Target, an MPN domain-containing protein from a Clostridiales bacterium: MKMIINYRNKRNIDLLKMMINEENNVGVEEEILNRFGDNIAEILLHSTELELTAIKGIGPKKASQIIAFREIIRRLYEVPALENNKITSPTDVFNLVKGNLMHEEIEHFQILILDTKNKVKNIENISTGSLNSSIVHPREVFNTAIRRRAANIIAVHNHPSGDTKPSREDISITERLVKAGELVGIKLLDHIIVGNCSYLSFKEEGII

Starting binder, a 112-residue nanobody numbered sequentially along the chain: EVQLVESGGGLVQAGGSLRLSCVASGIGFNTYINAWYRQPPGNERDWVATILGGDGLEADSVKGRFTVSRDNAKNTLYLQMNSLEPEDTATYYCWDRIQKIWGQGTLVTVSS

Here is the predicted structure of the unmutated complex.
Amino acid sequence: MKMIINYRNKRNIDLLKMMINEENNVGVEEEILNRFGDNIAEILLHSTELELTAIKGIGPKKASQIIAFREIIRRLYEVPALENNKITSPTDVFNLVKGNLMHEEIEHFQILILDTKNKVKNIENISTGSLNSSIVHPREVFNTAIRRRAANIIAVHNHPSGDTKPSREDISITERLVKAGELVGIKLLDHIIVGNCSYLSFKEEGII
Amino acid sequence: EVQLVESGGGLVQAGGSLRLSCVASGIGFNTYINAWYRQPPGNERDWVATILGGDGLEADSVKGRFTVSRDNAKNTLYLQMNSLEPEDTATYYCWDRIQKIWGQGTLVTVSS
């Protein structure tokens, strides 16, 4: 007689153990809980192969299984939810970029290159770096925007902390980009900060 | 239907001060008036100041001269404008982040 399994009632650690064929391994559970707690996101998203294989009961094969699953998750978040790549709201921007930005441990500043109908033509990475080195210069942004023949642009960056509150530097550079865009004829329509399963829109918050 | 109403605009000499206020008309609407914008004659609307998370944020062009504040009990947004310059001449609008609507605007004219 086959048992019906209710996966929704399983603990996160139970599901992880099932995925790597260690369902009955109390030692693996204890090692994972001691190292990460019940935070499966830390295991799936941030662990290196070396960190995973340091766990007693997880060899190179099982670590590879975990990393492969992480790549599948990353690709699912990259699948566009947008029909025709058209942007009509800040939520559309968040859904488009969250797969690449939401779990990054380094700040990335990107621009969406839009056509005259607000369809995304391209996403360009402008800067990568720590919080203090995330200041973005208008010459770099608009050099890229002009070369890509943008009608308009949207700025996006992530906060690795997960907190979407803009820094004073974020606000200052956004003001500069708005003014430069007005002069160049390529408007900055919005600036989106990506955090932990959340976003902040400068336009929605009444900052630009 | 809810409307935002600015007041306190007018003619002032350079170096003078004005205080703008903004309230929502209508009852039973969930509103949070949190930002000031301005539109100089013949130009696009520019951001001026915002309340975010209880903090006042001012654009670099007005920092040190303008102060945004909010009376939560009265649901009223204020803009204290000091050391006014002719370049501050504009129609000033308030913004409600919940209803996502603009006010009707109040004209500020700064004479030299």

The site takes in the target's helical stretch from Arg168 to Glu182, the nearby Lys165, Pro166 and Leu200, and the C-terminal residues Lys203 to Ile208. The nanobody starts with its framework residues Tyr37 and Trp47 against the tip of that tail, while CDR2 and CDR3 supply salt bridges. All structures and binding effects here are computed, and none is measured.

With p.Thr50Ser and p.Lys100His applied, predicted binding is reduced. The binder's Thr50 packs against target Gly206 and hydrogen bonds to its backbone, while Lys100 forms a salt bridge with target Glu204. Serine lacks threonine's methyl group and histidine is mostly uncharged, so either could be costly. The variant has no reliable pose to settle the matter, and the starting design stays.

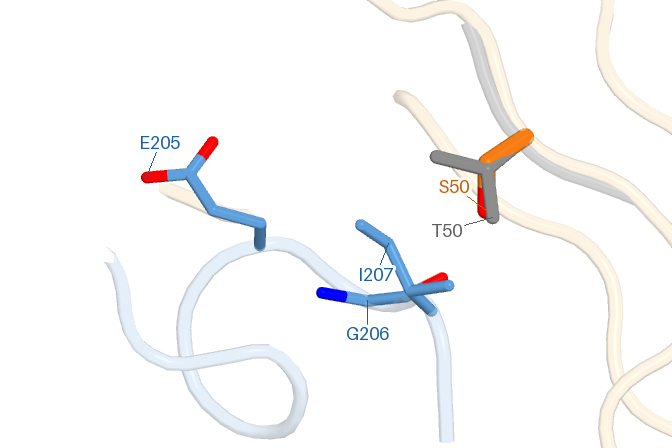
p.Thr50Ser overlaid on the earlier pose near target Glu205, Gly206 and Ile207, with the old side chain gray, the new one orange and target residues blue. Only one of the repeated predictions is pictured each time, with dashes for its possible hydrogen bonds; the text counts only contacts that most of the models share.

Judged against the running best, the p.Ala35Tyr and p.Gly56Trp variant has a looser predicted hold. Binder Ala35 sits against target Gly206, and Gly56 has no regular partner. Both mutations put a large ring where there was little or no side chain. Crowding is plausible, but no dependable placement emerges to confirm it.

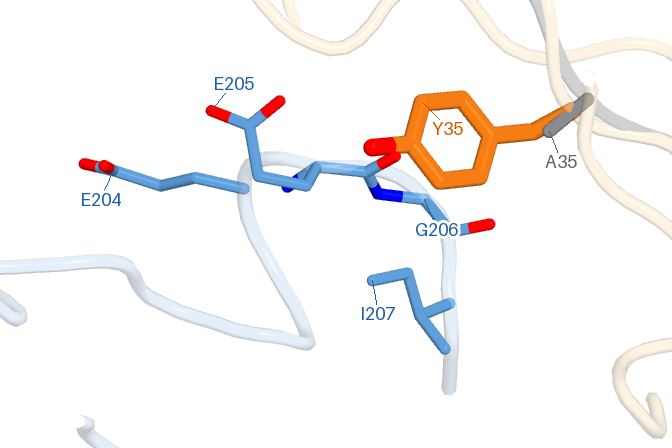
p.Ala35Tyr overlaid on the earlier pose beside target Glu204 to Ile207.

If I had to sum up the prediction for p.Ile98Arg in a word, it'd be better. Neither side chain at this CDR3 position keeps contact with the target, but the neighboring binder Arg97 now packs against target Glu205 as well as pairing with its charge. The effect may be indirect, through loop shape or extra positive charge near the acidic tail. This becomes the running best.

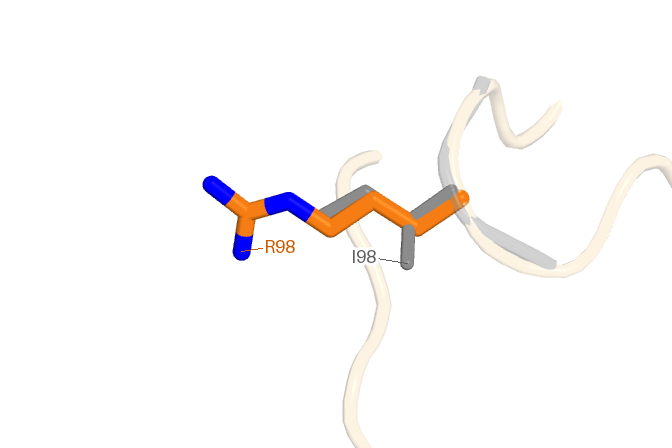
p.Ile98Arg, with no target residue close enough to draw.

The p.Leu57Ile variant is predicted to associate about as readily as the running best. Moving the side chain's branch point shifts this CDR2 residue from target Ile171 to Ile207. That looks like an even trade of hydrophobic partners, and the mutation is not adopted here.

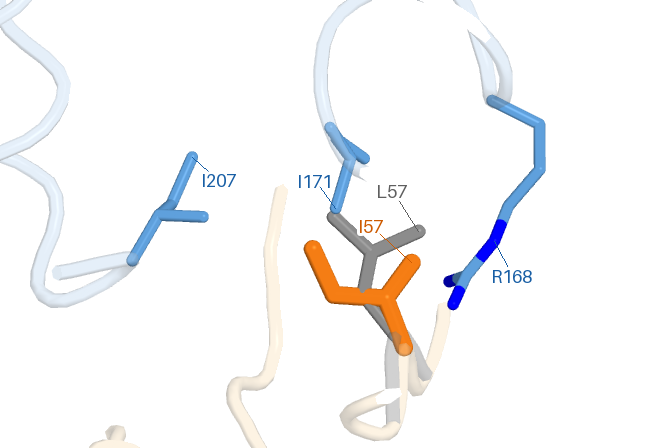
p.Leu57Ile with target Arg168, Ile171 and Ile207.

With p.Gly53Glu and p.Leu57Ile together, the modelled complex seems more tightly bound. Binder Ile57 now reaches both target Ile171 and Ile207, and Glu53 just grazes target Lys165, although binder Glu44 loses its salt bridge to target Lys187. Since Ile57 alone was neutral, I infer that Glu53 matters, either by placing negative charge near the lysine or by helping seat Ile57. Both mutations are carried forward.

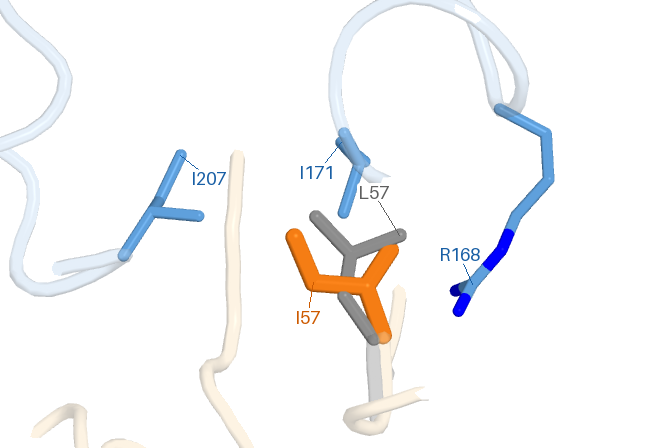
p.Leu57Ile in the double mutant, with target Arg168, Ile171 and Ile207.

The predicted interaction between the target and the p.Leu52Arg and p.Ala59Asp variant suffers badly. Binder Leu52 normally rests on target Pro166 and Glu205, and Ala59 lightly brushes target Arg168 and Glu175. One mutation puts charge into a packing position, and the other brings an acid near Glu175. Either might be responsible, as the model finds no convincing arrangement.

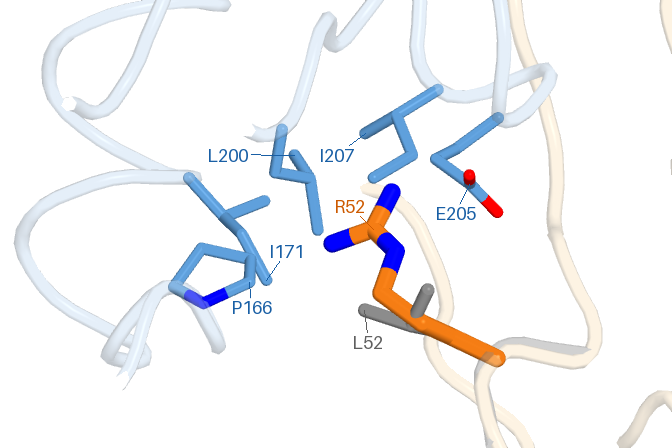
p.Leu52Arg overlaid on the earlier pose among target Pro166, Ile171, Leu200, Glu205 and Ile207.

With p.Ala59Leu and p.Trp95Lys applied, binding is expected to be greatly reduced. Binder Leu59 packs on target Glu175, and Leu52 picks up target Leu200. Meanwhile the light touch of Trp95 on target Glu204 and Gly206 gives way to a glancing one between Lys95 and target Lys203. The added packing may not repay losing an aromatic ring and bringing two lysines together.

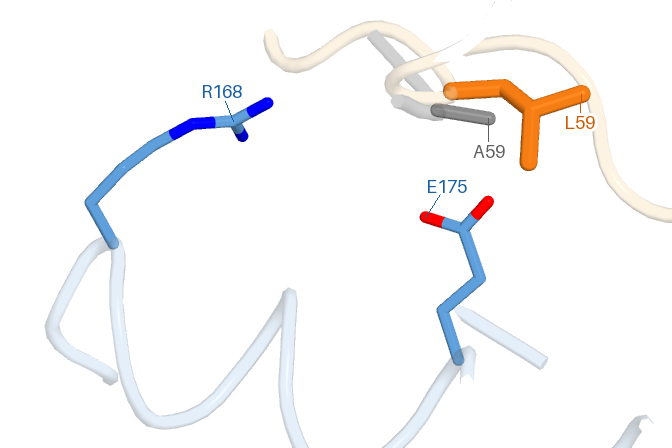
p.Ala59Leu beside target Arg168 and Glu175.

Against the running best, p.Leu52Gly with p.Ala59Leu gives a far looser computed hold. Glycine removes the side chain that covered target Pro166 and Glu205, and may loosen CDR2. The pose is too uncertain to read, and because Leu59 also appeared in the previous design, I can't blame position 52 alone.

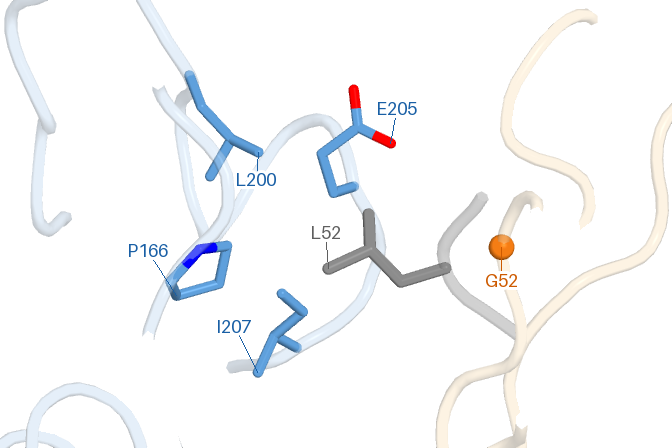
p.Leu52Gly overlaid on the earlier pose near target Pro166, Leu200, Glu205 and Ile207.

For p.Asp55Gln with p.Ala59Arg, the short version of the prediction is much worse. Glutamine cannot reproduce the salt bridge from binder Asp55 to target Lys165. Arginine at 59 could in principle pair with target Glu175, but it would also lie near target Arg168. No trustworthy pose shows either happening.

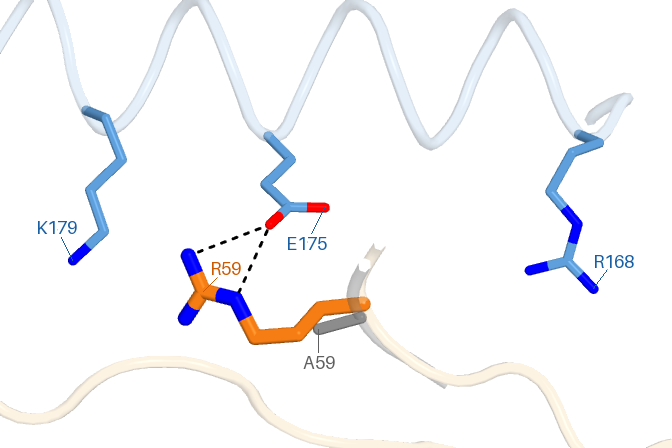
p.Ala59Arg near target Arg168, Glu175 and Lys179.

The p.Asn34Ser and p.Gln99Thr variant is predicted to associate far more readily than the running best. Binder Asn34 gives up its hydrogen bond to the backbone of target Glu205, Ala35 comes off target Gly206, and neither new side chain has a lasting contact. Binder Lys100 does gain a hydrogen bond to the backbone of target Glu204. Smaller side chains may let the tail settle differently, but the contacts don't explain so large a change. Both mutations are kept, and their effects can't be separated.

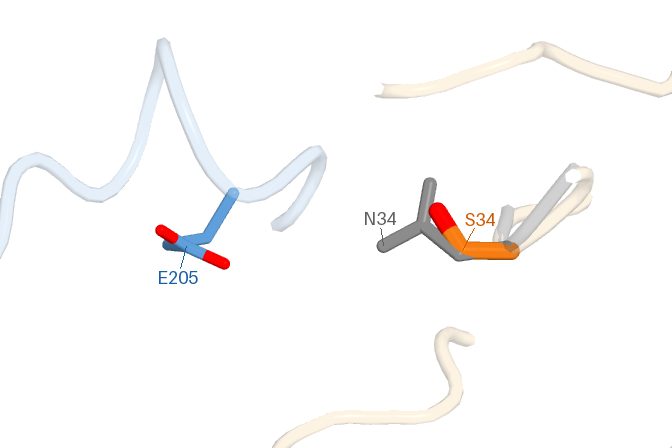
p.Asn34Ser next to target Glu205.

With p.Leu52Val and p.Asp55Gly, the complex seems much more loosely bound in the model. Binder Leu52 by now spans target Pro166, Leu200 and Glu205, which the shorter valine may struggle to do. Glycine at 55 removes the charge that paired with target Lys165. Two CDR2 contacts are at stake together, and the variant's placement is unresolved.

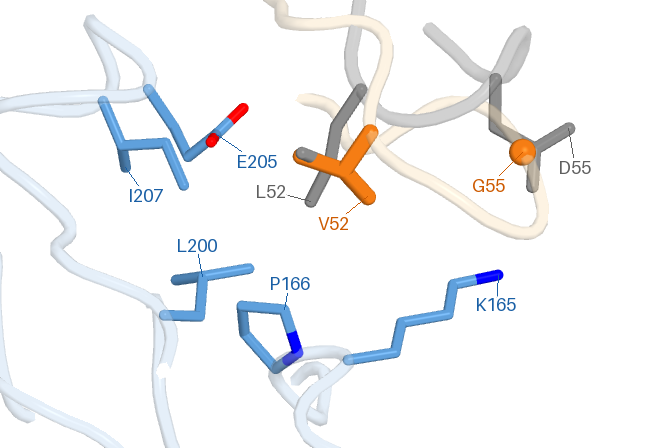
p.Leu52Val and p.Asp55Gly with target Lys165, Pro166, Leu200, Glu205 and Ile207.

Under p.Ala59Tyr and p.Arg97Ser, the computed interaction suffers heavily. Serine has neither the reach nor the charge that binder Arg97 uses on target Glu205. Tyrosine also adds considerable bulk beside the target helix. Both explanations are inferences, since no credible binding mode is found.

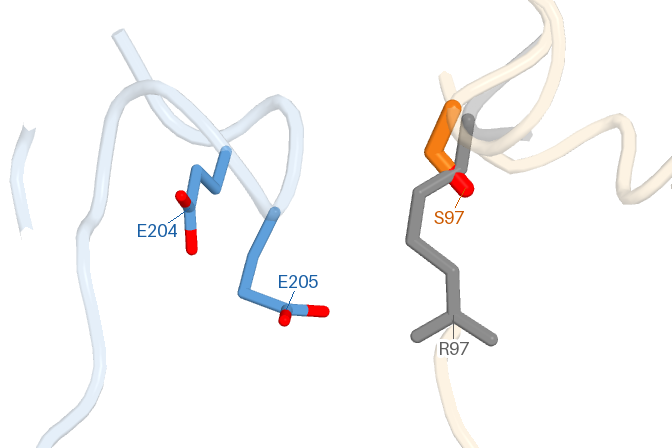
p.Arg97Ser overlaid on the earlier pose near target Glu204 and Glu205.

Applying p.Leu52Ser and p.Glu58Asp sharply reduces predicted binding. Binder Ser52 hydrogen bonds to target Glu205, and Asp58 adds a salt bridge to target Arg168 while keeping the backbone hydrogen bond Glu58 had there. But leucine's packing disappears, as do the hydrogen bonds from binder Tyr37 and Lys100 to the backbones of target Ile208 and Glu204, respectively. New polar contacts are apparently poor compensation for those losses.

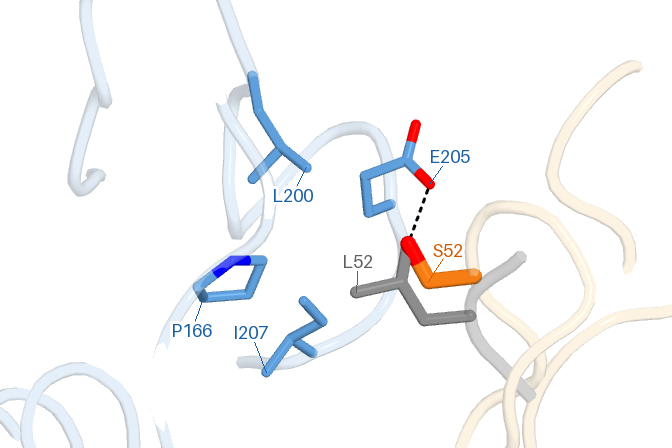
p.Leu52Ser among target Pro166, Leu200, Glu205 and Ile207.

Compared with the running best, the p.Ala59Asn and p.Arg97Gly variant has a much looser modelled hold. Glycine strips away the side chain that both packs on and pairs with target Glu205, and the pose is again indeterminate. This fits an important role for binder Arg97, though both of its replacements come with a mutation at 59.

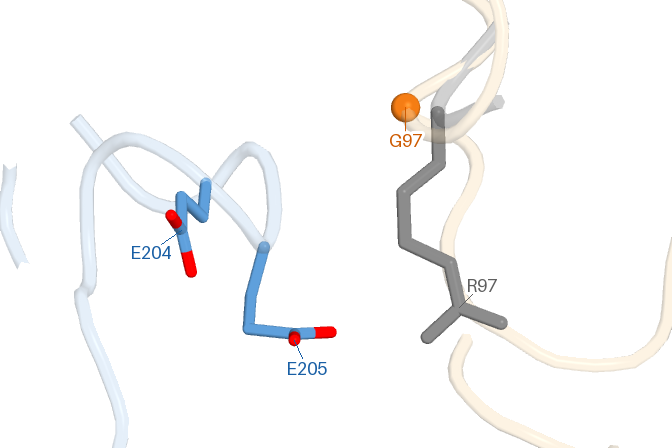
p.Arg97Gly overlaid on the earlier pose near target Glu204 and Glu205.

In a word, p.Tyr32Asp with p.Ile57Phe is predicted to be worse. Binder position 32 has no steady contact either way. Phe57 keeps target Ile171 but trades Ile207 for Lys165 and Arg168. Target Arg168 gains a backbone hydrogen bond from binder Gly56 while losing its links to Glu58 and Asp60, and the salt bridge from binder Asp46 to target Lys179 goes too. The ring may be disturbing the polar network along the helix, though Asp32 could also contribute.

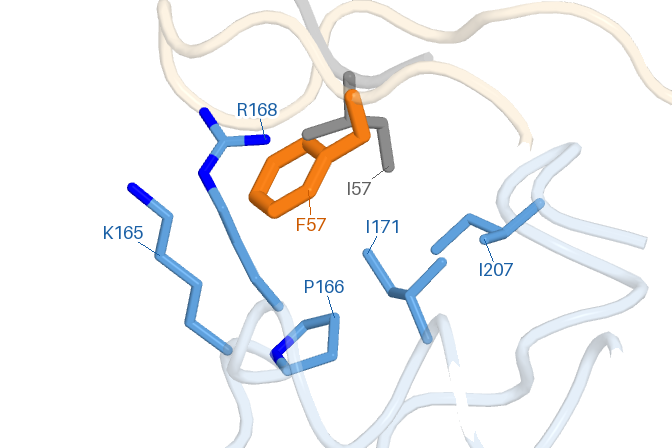
p.Ile57Phe with target Lys165, Pro166, Arg168, Ile171 and Ile207.

The p.Leu52Phe variant is expected to associate far less readily than the running best. Phenylalanine keeps target Pro166, Leu200 and Glu205 and adds Lys165, so the contacts alone don't account for the drop. Because this is a single mutation, position 52 is clearly responsible. My inference is that the spot suits leucine's particular shape, and a rigid ring can touch more while fitting less well.

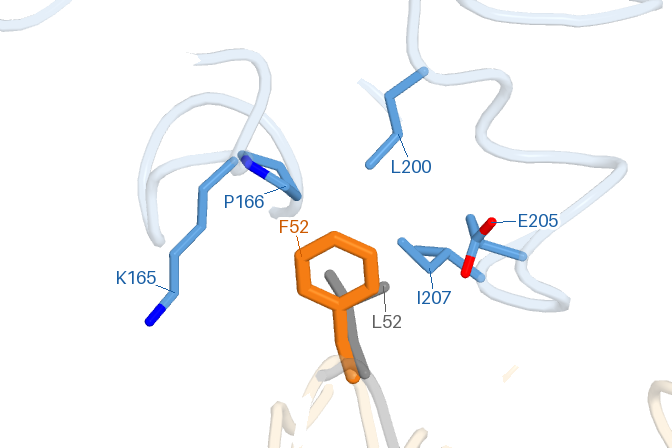
p.Leu52Phe among target Lys165, Pro166, Leu200, Glu205 and Ile207.

With p.Leu52Tyr and p.Glu53Tyr, the predicted complex seems far more loosely bound. Binder Tyr52 meets the same target residues as phenylalanine did, and Tyr53 loses glutamate's faint contact with target Lys165. Binder Ile57 also leaves target Ile207, and Asp46 no longer pairs with target Lys179. This is consistent with a ring at 52 fitting poorly, although the change at 53 may add to the damage.

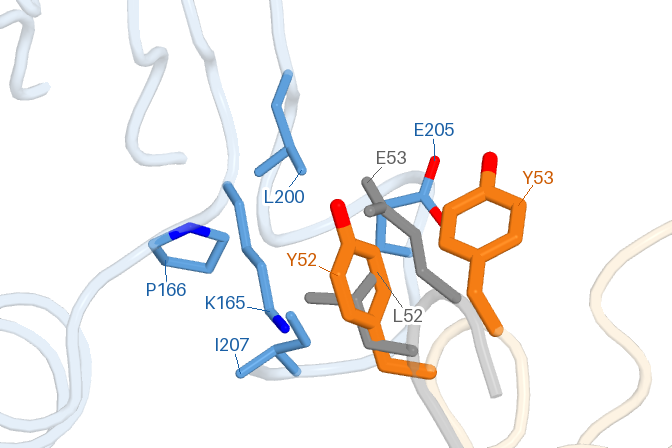
p.Leu52Tyr and p.Glu53Tyr with target Lys165, Pro166, Leu200, Glu205 and Ile207.

The best design overall carries p.Asn34Ser, p.Gly53Glu, p.Leu57Ile, p.Ile98Arg and p.Gln99Thr. It is predicted to bind far better than the starting nanobody, with a confidently modelled interface.

Final binder: EVQLVESGGGLVQAGGSLRLSCVASGIGFNTYISAWYRQPPGNERDWVATILEGDGIEADSVKGRFTVSRDNAKNTLYLQMNSLEPEDTATYYCWDRRTKIWGQGTLVTVSS

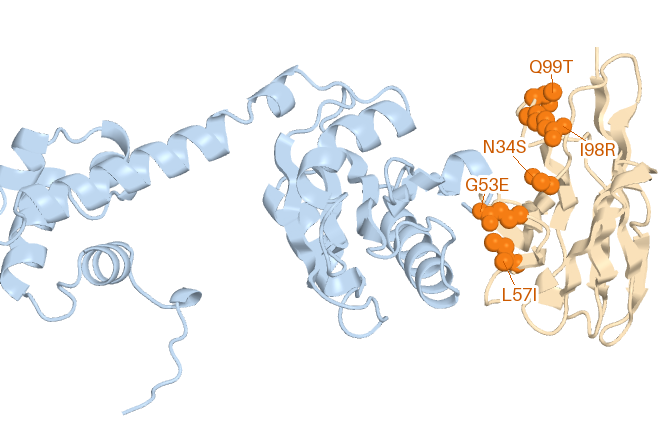
The whole final complex, with the target pale blue, the binder pale orange and side chains that differ from the start as orange spheres.

So what does this target want? The predictions favor a binder that grips its C-terminal tail through both packing and backbone hydrogen bonds. Binder Tyr37, Trp47 and Thr50 all bond to target Gly206, Tyr37 also bonds to Ile208, and Trp95 lies against Glu205 and Gly206. Trp47 further covers target Ile171, Glu175, Ile207 and Ile208. Beside this core, the models prefer medium-sized aliphatic side chains: leucine at binder 52 for target Pro166, Leu200 and Glu205, and isoleucine at 57, accompanied by Glu53, for Ile171 and Ile207.

Around the edge, they favor complementary charges. Binder Asp55, Asp60 and Asp46 meet target Lys165, Arg168 and Lys179, respectively, while Arg97 pairs with Glu205 and Lys100 reaches the backbone of Glu204. Arginine at 98 and the Ser34 and Thr99 pair improve predicted binding without steady contacts of their own.

The clearest thing to avoid is replacing Leu52, since smaller, charged and aromatic substitutes all appear in designs with much weaker predicted binding. The same goes for enlarging Ala59 or removing the charge at 55 or 97, although those mutations were never tested alone. Extra contacts are not enough here, and the predictions favor preserving the fit around the tail over adding bulk.